A nanobody against a Bacillota anti-sigma factor antagonist

Target, an anti-sigma factor antagonist from Bacillota: MPVTMQTAGRTMTAKLSGELDHHHTQKLREEIDRSVLKERPGRLVLDFGGVEFMDSSGIGLVLGRYRLMQELEGRLTLQAMPPHIRRVMRVAGIANLEIDEEESRI

Starting nanobody: QVQLVESGGGLVQAGGSLRLSCAASGFISRGSAMGWYRQAPGKQRELVAAIFSGGEIFYADFVEGRFTISRGNAKNTVYLQMNSLSVEDTAVYYCATLQLISRRHFEIYWGQGTQVTVSS

Computed backbone of the complex, before any changes:
């Protein structure tokens, strides 16, 4: 599935949708990295609000973008991430990662 | 349920090599990841290396090309080849799997760990 890239000031947002699996993440990584290396934003936001399925390649995508943003001295933020993923990211040793949990609105 | 058993730890001199193995019993879903973590005394457990679905590999920065993660084809086995070991690599090494349970829900399972001790 394609990614929607938006830039506002120094913040770049990658909105992900559909199925985030091995077959789809290769192209997503390449598009995100190309945009990030060209624009060099201070913050990259990965928005999972449209993601209906995710396997572990989606976790690999997050870890790879975390390292990329560290190398650029920028920040990574995760939006609309499924609740269990915060625990997984903490175990992976990623400090200062901003995660908004998926849906607890009443 | 999946169980993970590590082997291959031990005492080695600095500059030496060790090969860790992890065997999984039970089912590992295609969408899951397998990897290695370590924990030194008084430190937090940290990711060393992981293989994600589709074969993508991630290494922690401190690995610096010295370690290689690989997966056995037919055995639900993951390996960590550790070369050029230094005293800073002394830790308990844990095999882990990030098991895909449902569409976007993961559970993490841990082995019991294997001690790696590097003497100077």
């Amino acid at each position: 599935m394609p990614v929607t890239m938006q830039t506002a000031g120094r913040t770049m947002t990658a909105k992900l949708s559909g199925e985030l699996d091995h077959h789809h993440t290769q192209k997503l990584r390449e598009e995100i990295d190309r945009s990030v290396l060209k624009e060099r934003p201070g913050r990259l936001v990965l928005d999972f609000g449209g993601v209906e399925f995710m396997d572990s390649s989606g976790i690999g995508l997050v870890l790879g973008r975390y390292r990329l943003m560290q190398e650029l001295e920028g920040r990574l933020t995760l939006q609309a991430m499924p609740p269990h993923i915060r625990r997984v990211m903490r175990v992976a040793g990623i400090a200062n990662l901003e995660i908004d949990e998926e849906e607890s609105r009443i | 349920q999946v169980q993970l058993v590590e082997s291959g730890g031990g005492l080695v001199q600095a500059g030496g090599s060790l090969r860790l193995s992890c065997a999984a019993s039970g089912f590992i879903s295609r969408g899951s990841a397998m990897g290695w973590y370590r924990q030194a005394p008084g430190k937090q457990r940290e990711l060393v290396a992981a293989i994600f679905s589709g074969g993508e590999i991630f290494y922690a920065d401190f690995v610096e090309g010295r370690f290689t993660i690989s997966r056995g084809n037919a055995k639900n086995t993951v390996y960590l080849q550790m070369n050029s070991l230094s005293v800073e690599d002394t830790a308990v090494y844990y095999c882990a799997t990030l098991q895909l349970i449902s569409r976007r829900h993961f559970e993490i399972y841990w082995g019991q760990g294997t001690q790696v001790t590097v003497s100077s």

The site combined a target loop, including Phe53, Met54 and Asp55, with neighbouring helices. The nanobody's three binding loops, CDR1 to CDR3, converged around target Ser56. CDR2 also covered target Ile59, Gly60 and Leu63, while CDR3 reached target Val88 and Val91. Acidic binder residues paired with target Arg29 and Arg67.

All structures and outcomes here were computed with a structural model and, though plausible, remain untested. Each chain is numbered sequentially, without an antibody numbering scheme, and residues belong to the binder unless marked as the target's. Each round made replacements in the incumbent, the best design up to that point, and was judged against it.

1. Ala33Gln/Leu100His lowered predicted affinity. In CDR1, Gln33 rested against target Ser56, which alanine had only grazed, and made a backbone hydrogen bond to it. In CDR3, His100 kept leucine's contacts with target Phe53 and Asp55. However, the nanobody shifted on the site, and Ser53 lost its hydrogen bond to target Asp55. That rearrangement may have outweighed the local gain, and the starting design remained the incumbent.

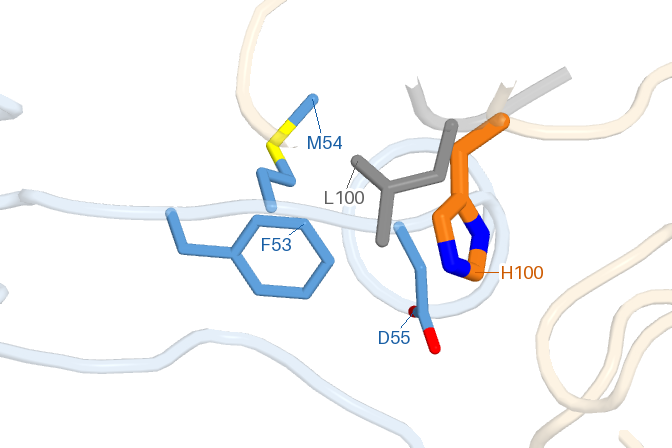
Leu100His is shown with target Phe53, Met54 and Asp55, with the old side chain gray, the new one orange and target residues blue. The close-ups each come from a single predicted structure, whose polar contacts are dashed; the description keeps to bonds found in a majority of the models.

2. With Phe52Gln/Leu98Ile, predicted affinity fell sharply. The ring of Phe52 in CDR2 had lain across target Ser56, Ile59, Gly60 and Leu63, a surface that glutamine hardly reached. In CDR3, Ile98 kept target Val88 but exchanged target Ile59 for Val91 and Ala92. Glycine leaves room on a helix for a flat ring, so uncovering this patch was a plausible cause, although neither replacement was tested alone.

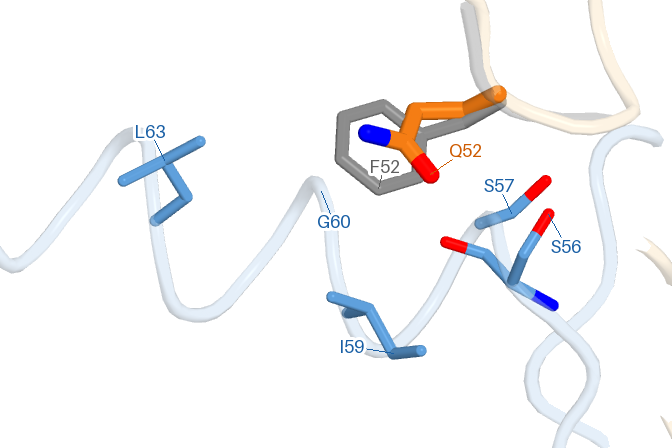
Phe52Gln is shown with target Ser56, Ile59, Gly60 and Leu63.

3. Arg30Ser/Gly54Asp raised predicted affinity, and both replacements were carried forward. Gly54 in CDR2 had merely brushed target His22. Aspartate packed against target His22 and Ser57, hydrogen-bonded to target Thr25 and formed a salt bridge with target Arg29. In CDR1, Arg30 had lacked a steady partner, and Ser30 only skimmed target His22. The carboxylate, well matched to a hydroxyl and a positive charge, was therefore the likelier contributor.

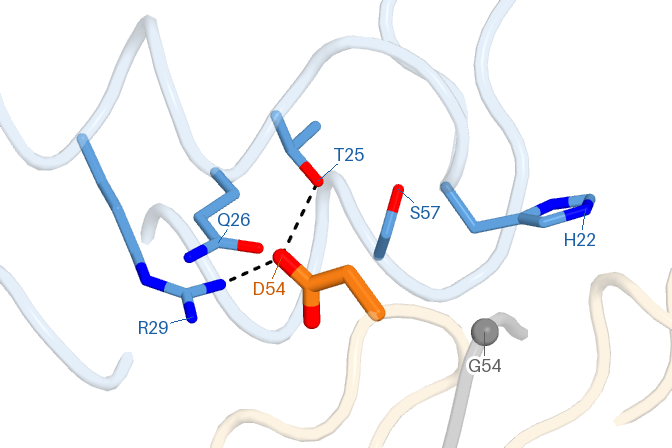
Gly54Asp is shown with target His22, Thr25, Arg29 and Ser57.

4. Ser32Leu/Leu100Trp brought a large fall in predicted affinity. Trp100 kept leucine's partners, added target Ser56 and Val88, and hydrogen-bonded to the backbone of target Met54. Meanwhile, positions 31, 32 and 33 all lost backbone hydrogen bonds to target Ser56. One or both bulkier side chains may have displaced CDR1, at a cost that the extra packing could not repay.

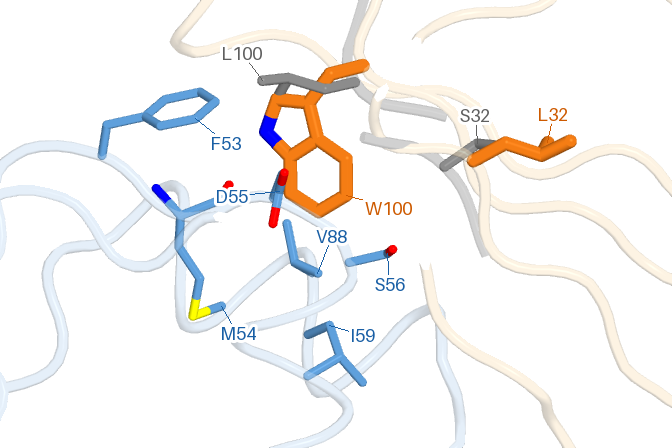
Ser32Leu/Leu100Trp is shown with target Phe53, Met54, Asp55, Ser56 and Val88.

5. After the single replacement Phe106Trp, predicted affinity rose, and this design became the incumbent. Both rings at this CDR3 position touched target Asp55, Ser56 and Val88, but tryptophan gave up target Ile85 and reached target Met54 and Ile59. The larger indole probably filled the space between the target's loop and helices more completely. Elsewhere, Asp61 gained a hydrogen bond to target Tyr66.

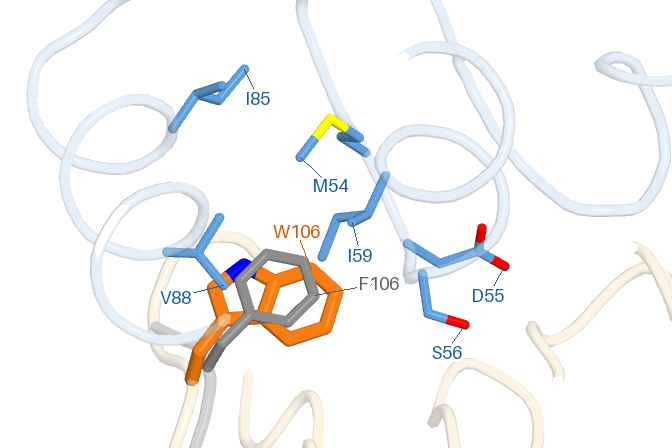
Phe106Trp is shown with target Met54, Ile59, Ile85 and Val88.

6. Gly31Arg left predicted affinity about the same and was not kept. Arginine preserved this CDR1 position's backbone hydrogen bonds to target Ser56, lay against target Phe53 and formed a salt bridge with target Asp55. Against that, Arg103 lost a salt bridge to target Glu19, and Asp61 a hydrogen bond to target Gln70. The gains and losses may have cancelled.

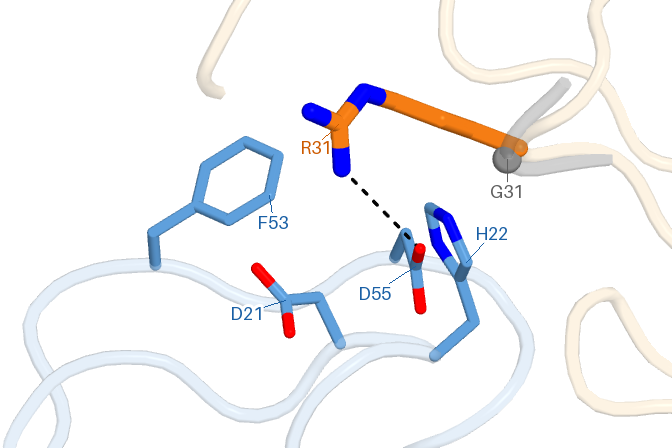
Gly31Arg is shown with target Phe53 and Asp55.

7. Ala33Met/Ile108Gln produced a rise in predicted affinity, and both replacements entered the incumbent. Where alanine had scarcely reached target Ser56, the long, flexible methionine settled against target Ser56 and Ile59. Gln108 in CDR3 touched target Val91 as isoleucine had, and Leu98 gained contact with target Ala92. Added nonpolar packing at position 33 was the more evident explanation, though the pair was not separated.

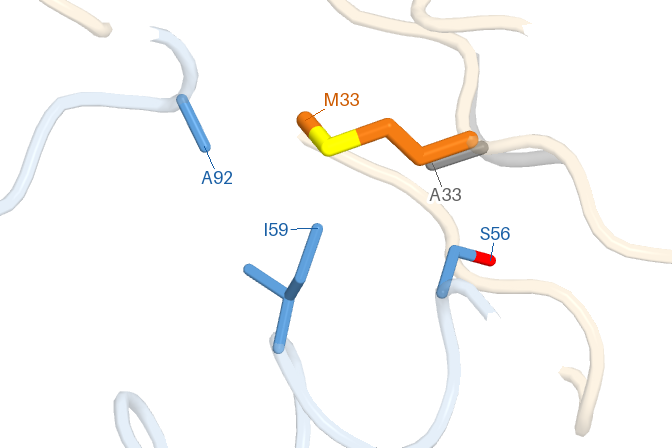
Ala33Met is shown with target Ser56, Ile59 and Ala92.

8. With Phe58Tyr/Trp106Lys, predicted affinity fell steeply. Of tryptophan's partners, lysine retained only target Val88. Tyr58 in CDR2 stayed on target Leu63 but lacked phenylalanine's contact with target Tyr66, and Ser53 lost hydrogen bonds to target Asp55 and Ser56. A slender, charged chain was probably a poor substitute for a broad ring in the largely nonpolar space around position 106.

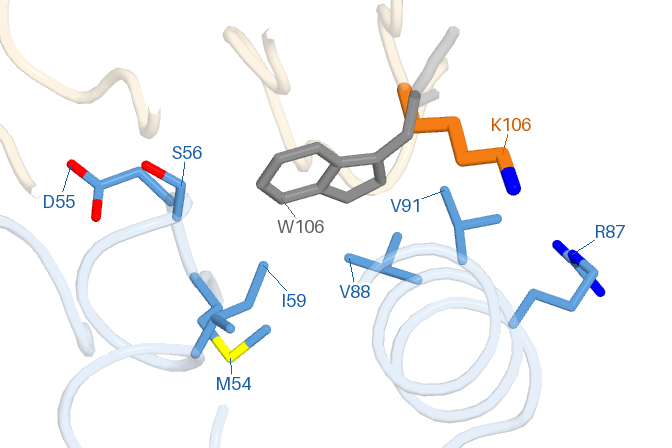
Trp106Lys is shown with target Met54, Asp55, Ser56, Ile59 and Val88.

9. Phe58Tyr/Arg104Asn made no appreciable difference to predicted affinity, and the incumbent stood. Tyr58 kept target Leu63 and touched target Arg67 in place of Tyr66. Asn104 in CDR3 retained arginine's contact with target His84 and added a hydrogen bond to it. Since tyrosine was tolerated here, Trp106Lys became the likelier cause of the fall in round 8.

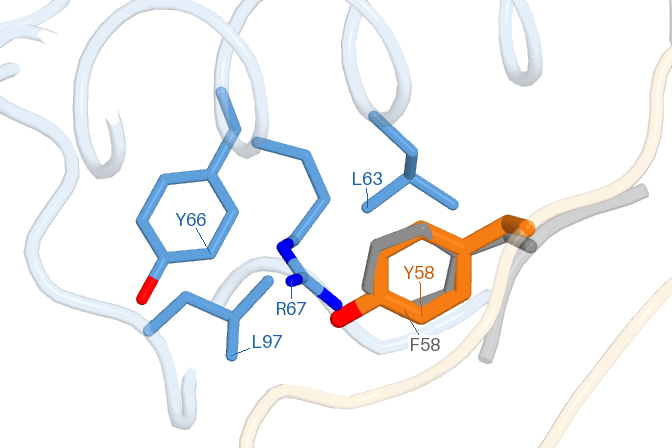
Phe58Tyr is shown with target Leu63, Tyr66 and Arg67.

10. Asp54Thr/Phe58Leu lowered predicted affinity greatly. Neutral threonine touched only target Ser57, giving up aspartate's salt bridge to target Arg29, hydrogen bond to target Thr25 and packing against target His22. Leu58 kept target Leu63 while trading target Tyr66 for Leu97, and Ser53 lost its bond to target Asp55. The missing polar links suggested position 54 as the main cause, but removal of the ring at 58 could have contributed.

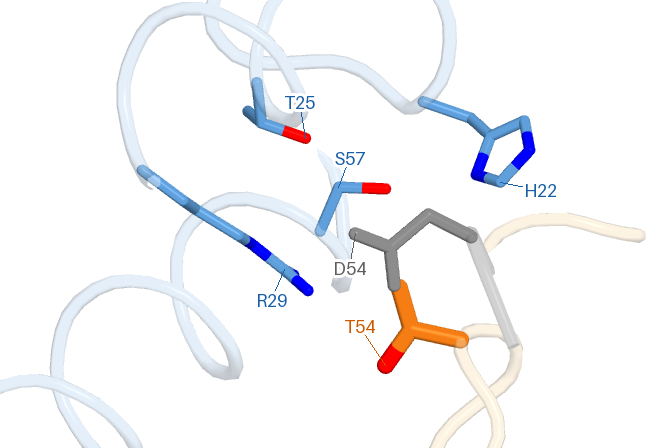
Asp54Thr is shown with target His22, Thr25, Arg29 and Ser57.

11. Following Ser32Arg/Ser53Gln, predicted affinity fell. Ser53 in CDR2 had hydrogen-bonded to target Asp55, Ser56 and the backbone of Ser57, whereas glutamine simply leaned on target His22. Arg32 also lost the backbone bond that serine had made to target Ser56. A short hydroxyl side chain can fit closely among the polar groups at the start of a helix, and glutamine was probably too long to do so.

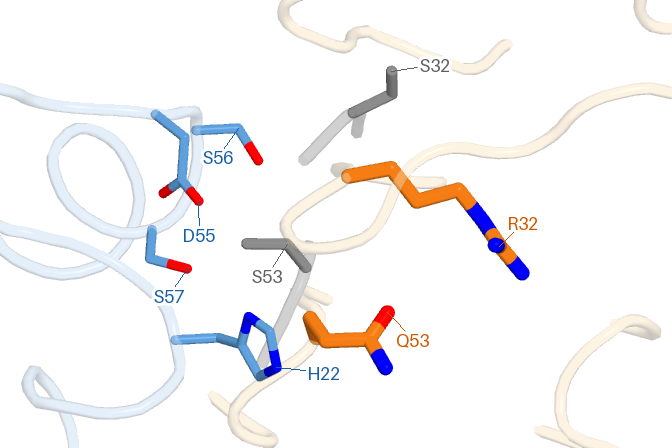
Ser32Arg/Ser53Gln is shown with target His22, Asp55, Ser56 and Ser57.

12. With Met33Leu/His105Gly, predicted affinity held roughly level, and neither replacement was retained. Leucine covered target Ser56 and Ile59 as methionine had, suggesting that another nonpolar chain of similar size could serve. Neither histidine nor glycine at position 105 in CDR3 had a lasting contact with the target.

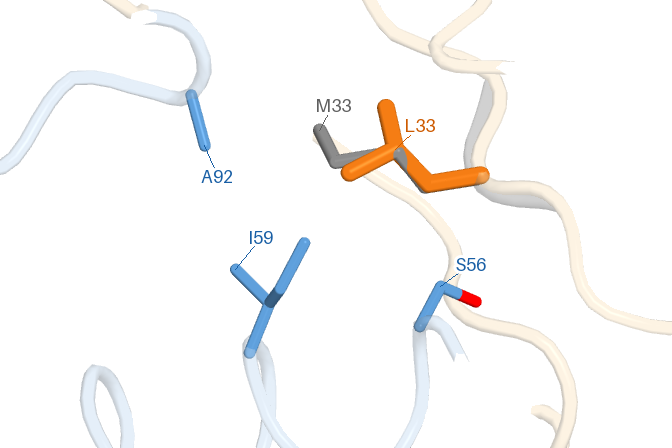
Met33Leu is shown with target Ser56, Ile59 and Ala92.

13. Arg104Thr/Trp106Gln caused a steep fall in predicted affinity. Gln106 hydrogen-bonded to the backbone of target Met54 and still touched target Asp55 and Val88, but no longer packed against target Met54, Ser56 or Ile59. Thr104 lost contact with target His84. As in round 8, removal of the indole coincided with lost hydrogen bonds at Ser53, hinting that the ring also helped to seat CDR2.

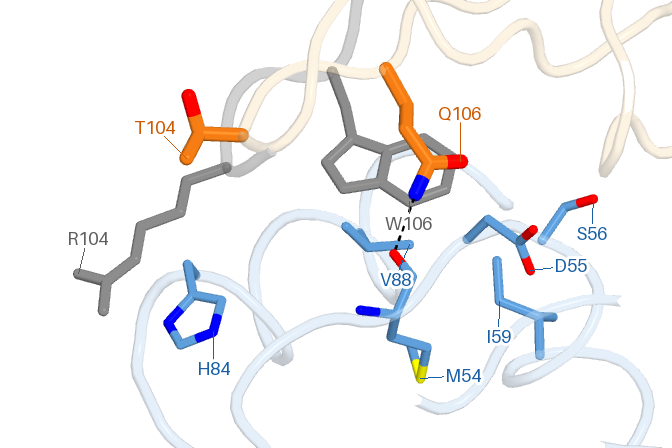
Arg104Thr/Trp106Gln is shown with target Met54, Asp55, Ile59, His84 and Val88.

14. After Phe52Tyr/Asp54Ile, predicted affinity fell far below the incumbent's. Tyr52 covered the same helical patch as phenylalanine. Ile54 touched only target His22 and had no polar group to offer target Thr25 or Arg29, while Ser53 again lost its bond to target Asp55. The absent carboxylate seemed the better explanation, although a cost from the tyrosine hydroxyl could not be excluded.

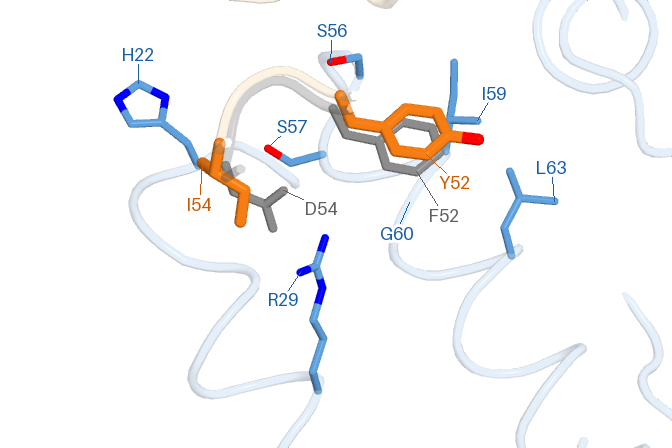
Phe52Tyr/Asp54Ile is shown with target His22, Arg29, Ile59, Gly60 and Leu63.

15. Leu100Ile/Arg103Lys sharply lowered predicted affinity. Ile100 kept target Phe53 and Asp55 and added target Val88, while position 103 moved from target Phe53 to His84. Nearby, Trp106 lost target Met54, Leu98 lost target Val88, and Met33 lost target Ile59. These chemically conservative CDR3 replacements apparently disturbed their neighbours, but the contacts did not fully explain the size of the fall.

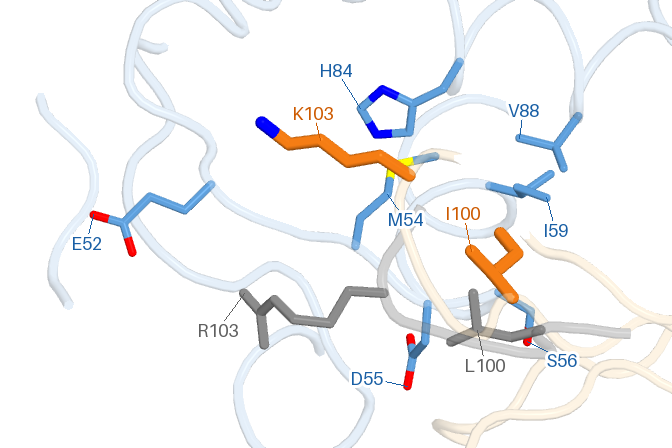
Leu100Ile/Arg103Lys is shown with target Met54, Asp55, His84 and Val88.

16. Met33Ser/Ser53Asp led to a fall in predicted affinity. Ser33 no longer reached target Ile59 and only grazed target Ser56. Asp53 rested on target His22 without any of serine's hydrogen bonds, perhaps because it was larger and was repelled by target Asp55. Nonpolar packing and a polar network disappeared together, so their shares could not be assigned.

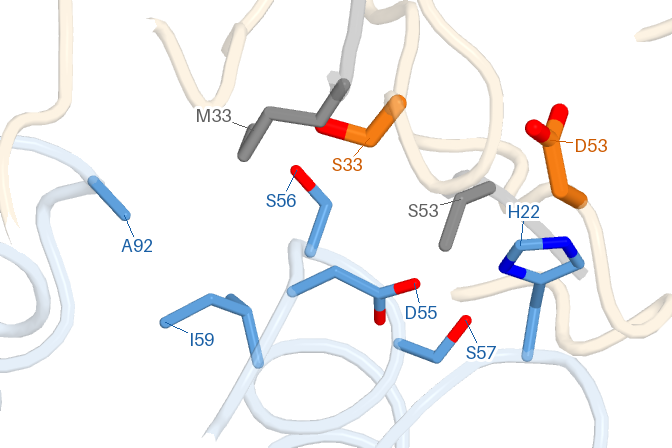
Met33Ser/Ser53Asp is shown with target His22, Asp55, Ser56, Ser57 and Ile59.

17. Met33Leu/Gln99Asp left predicted affinity essentially unchanged, and the incumbent stayed. Leu33 retained target Ile59, though this time not target Ser56. Position 99 in CDR3 had no regular partner before or after. Together with round 12, this suggested that reaching target Ile59 was the useful feature of a nonpolar residue at 33.

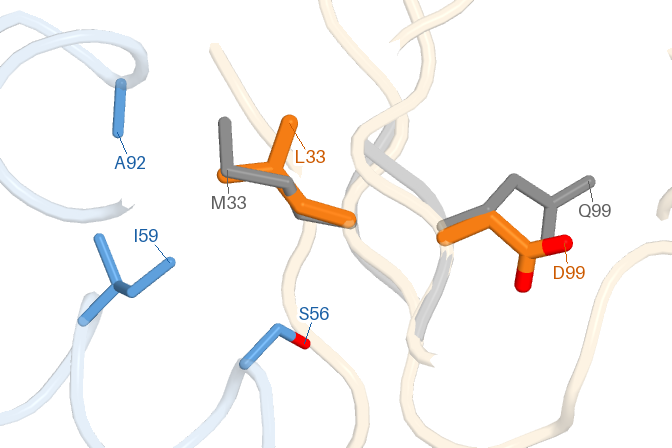
Met33Leu/Gln99Asp is shown with target Ser56, Ile59 and Ala92.

18. With Asp54Leu alone, predicted affinity fell sharply. Leucine lay against target His22 and Gln26 but could not bond to target Thr25 or Arg29. The adjacent Ser53 also lost hydrogen bonds to target Asp55 and Ser56. Because leucine branches much as aspartate does, this isolated replacement pointed to the carboxylate as the important feature, in agreement with rounds 10 and 14.

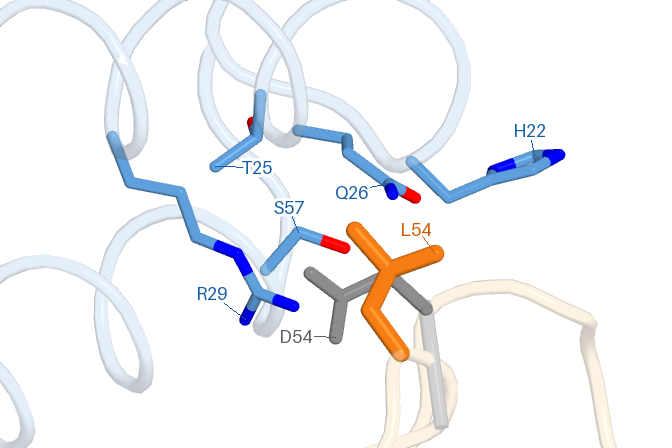
Asp54Leu is shown with target His22, Thr25, Gln26 and Arg29.

The best design overall was the incumbent from round 7, carrying Arg30Ser/Ala33Met/Gly54Asp/Phe106Trp/Ile108Gln. Its predicted affinity was far above that of the starting nanobody, and its interface was modelled with confidence.

Final nanobody: QVQLVESGGGLVQAGGSLRLSCAASGFISSGSMMGWYRQAPGKQRELVAAIFSDGEIFYADFVEGRFTISRGNAKNTVYLQMNSLSVEDTAVYYCATLQLISRRHWEQYWGQGTQVTVSS

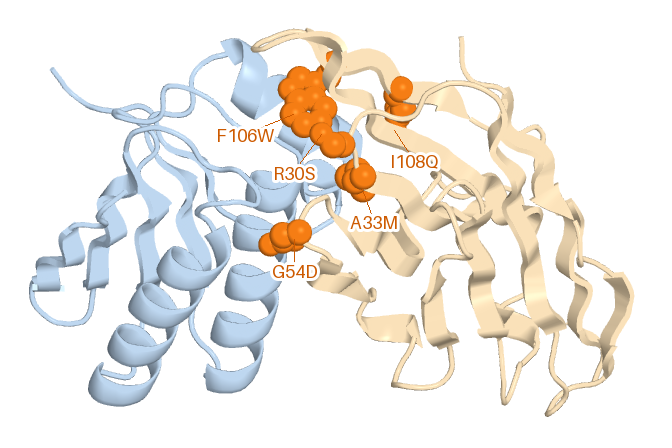
The whole final complex is shown with the target pale blue, the binder pale orange and the side chains that differ from the start as orange spheres.

The predictions favored a binder that surrounded target Ser56 with hydrogen bonds and covered the adjoining nonpolar surface. The bonds came from the backbone at positions 31 and 32 and from a small serine at 53. Beside them, aspartate at 54 engaged target Thr25 and Arg29. The cover came from an aromatic ring at 52 over target Gly60, tryptophan at 106 among target Met54, Ile59 and Val88, and methionine or leucine at 33 reaching target Ile59. Glu56 and Asp61 paired with target Arg29 and Arg67, respectively, but were never varied.

Positions 31, 58, 99, 104 and 105 each accepted a replacement without predicted gain. The predictions disfavored neutral residues in place of Asp54 and flexible polar chains in place of the rings at 52 and 106. They also went against larger side chains at 32 and 53 and the replacements tried at Leu100, although, apart from position 54, these warnings rested on paired replacements. New contacts generally did not help predicted affinity when they came at the expense of the hydrogen bonds around target Asp55 and Ser56.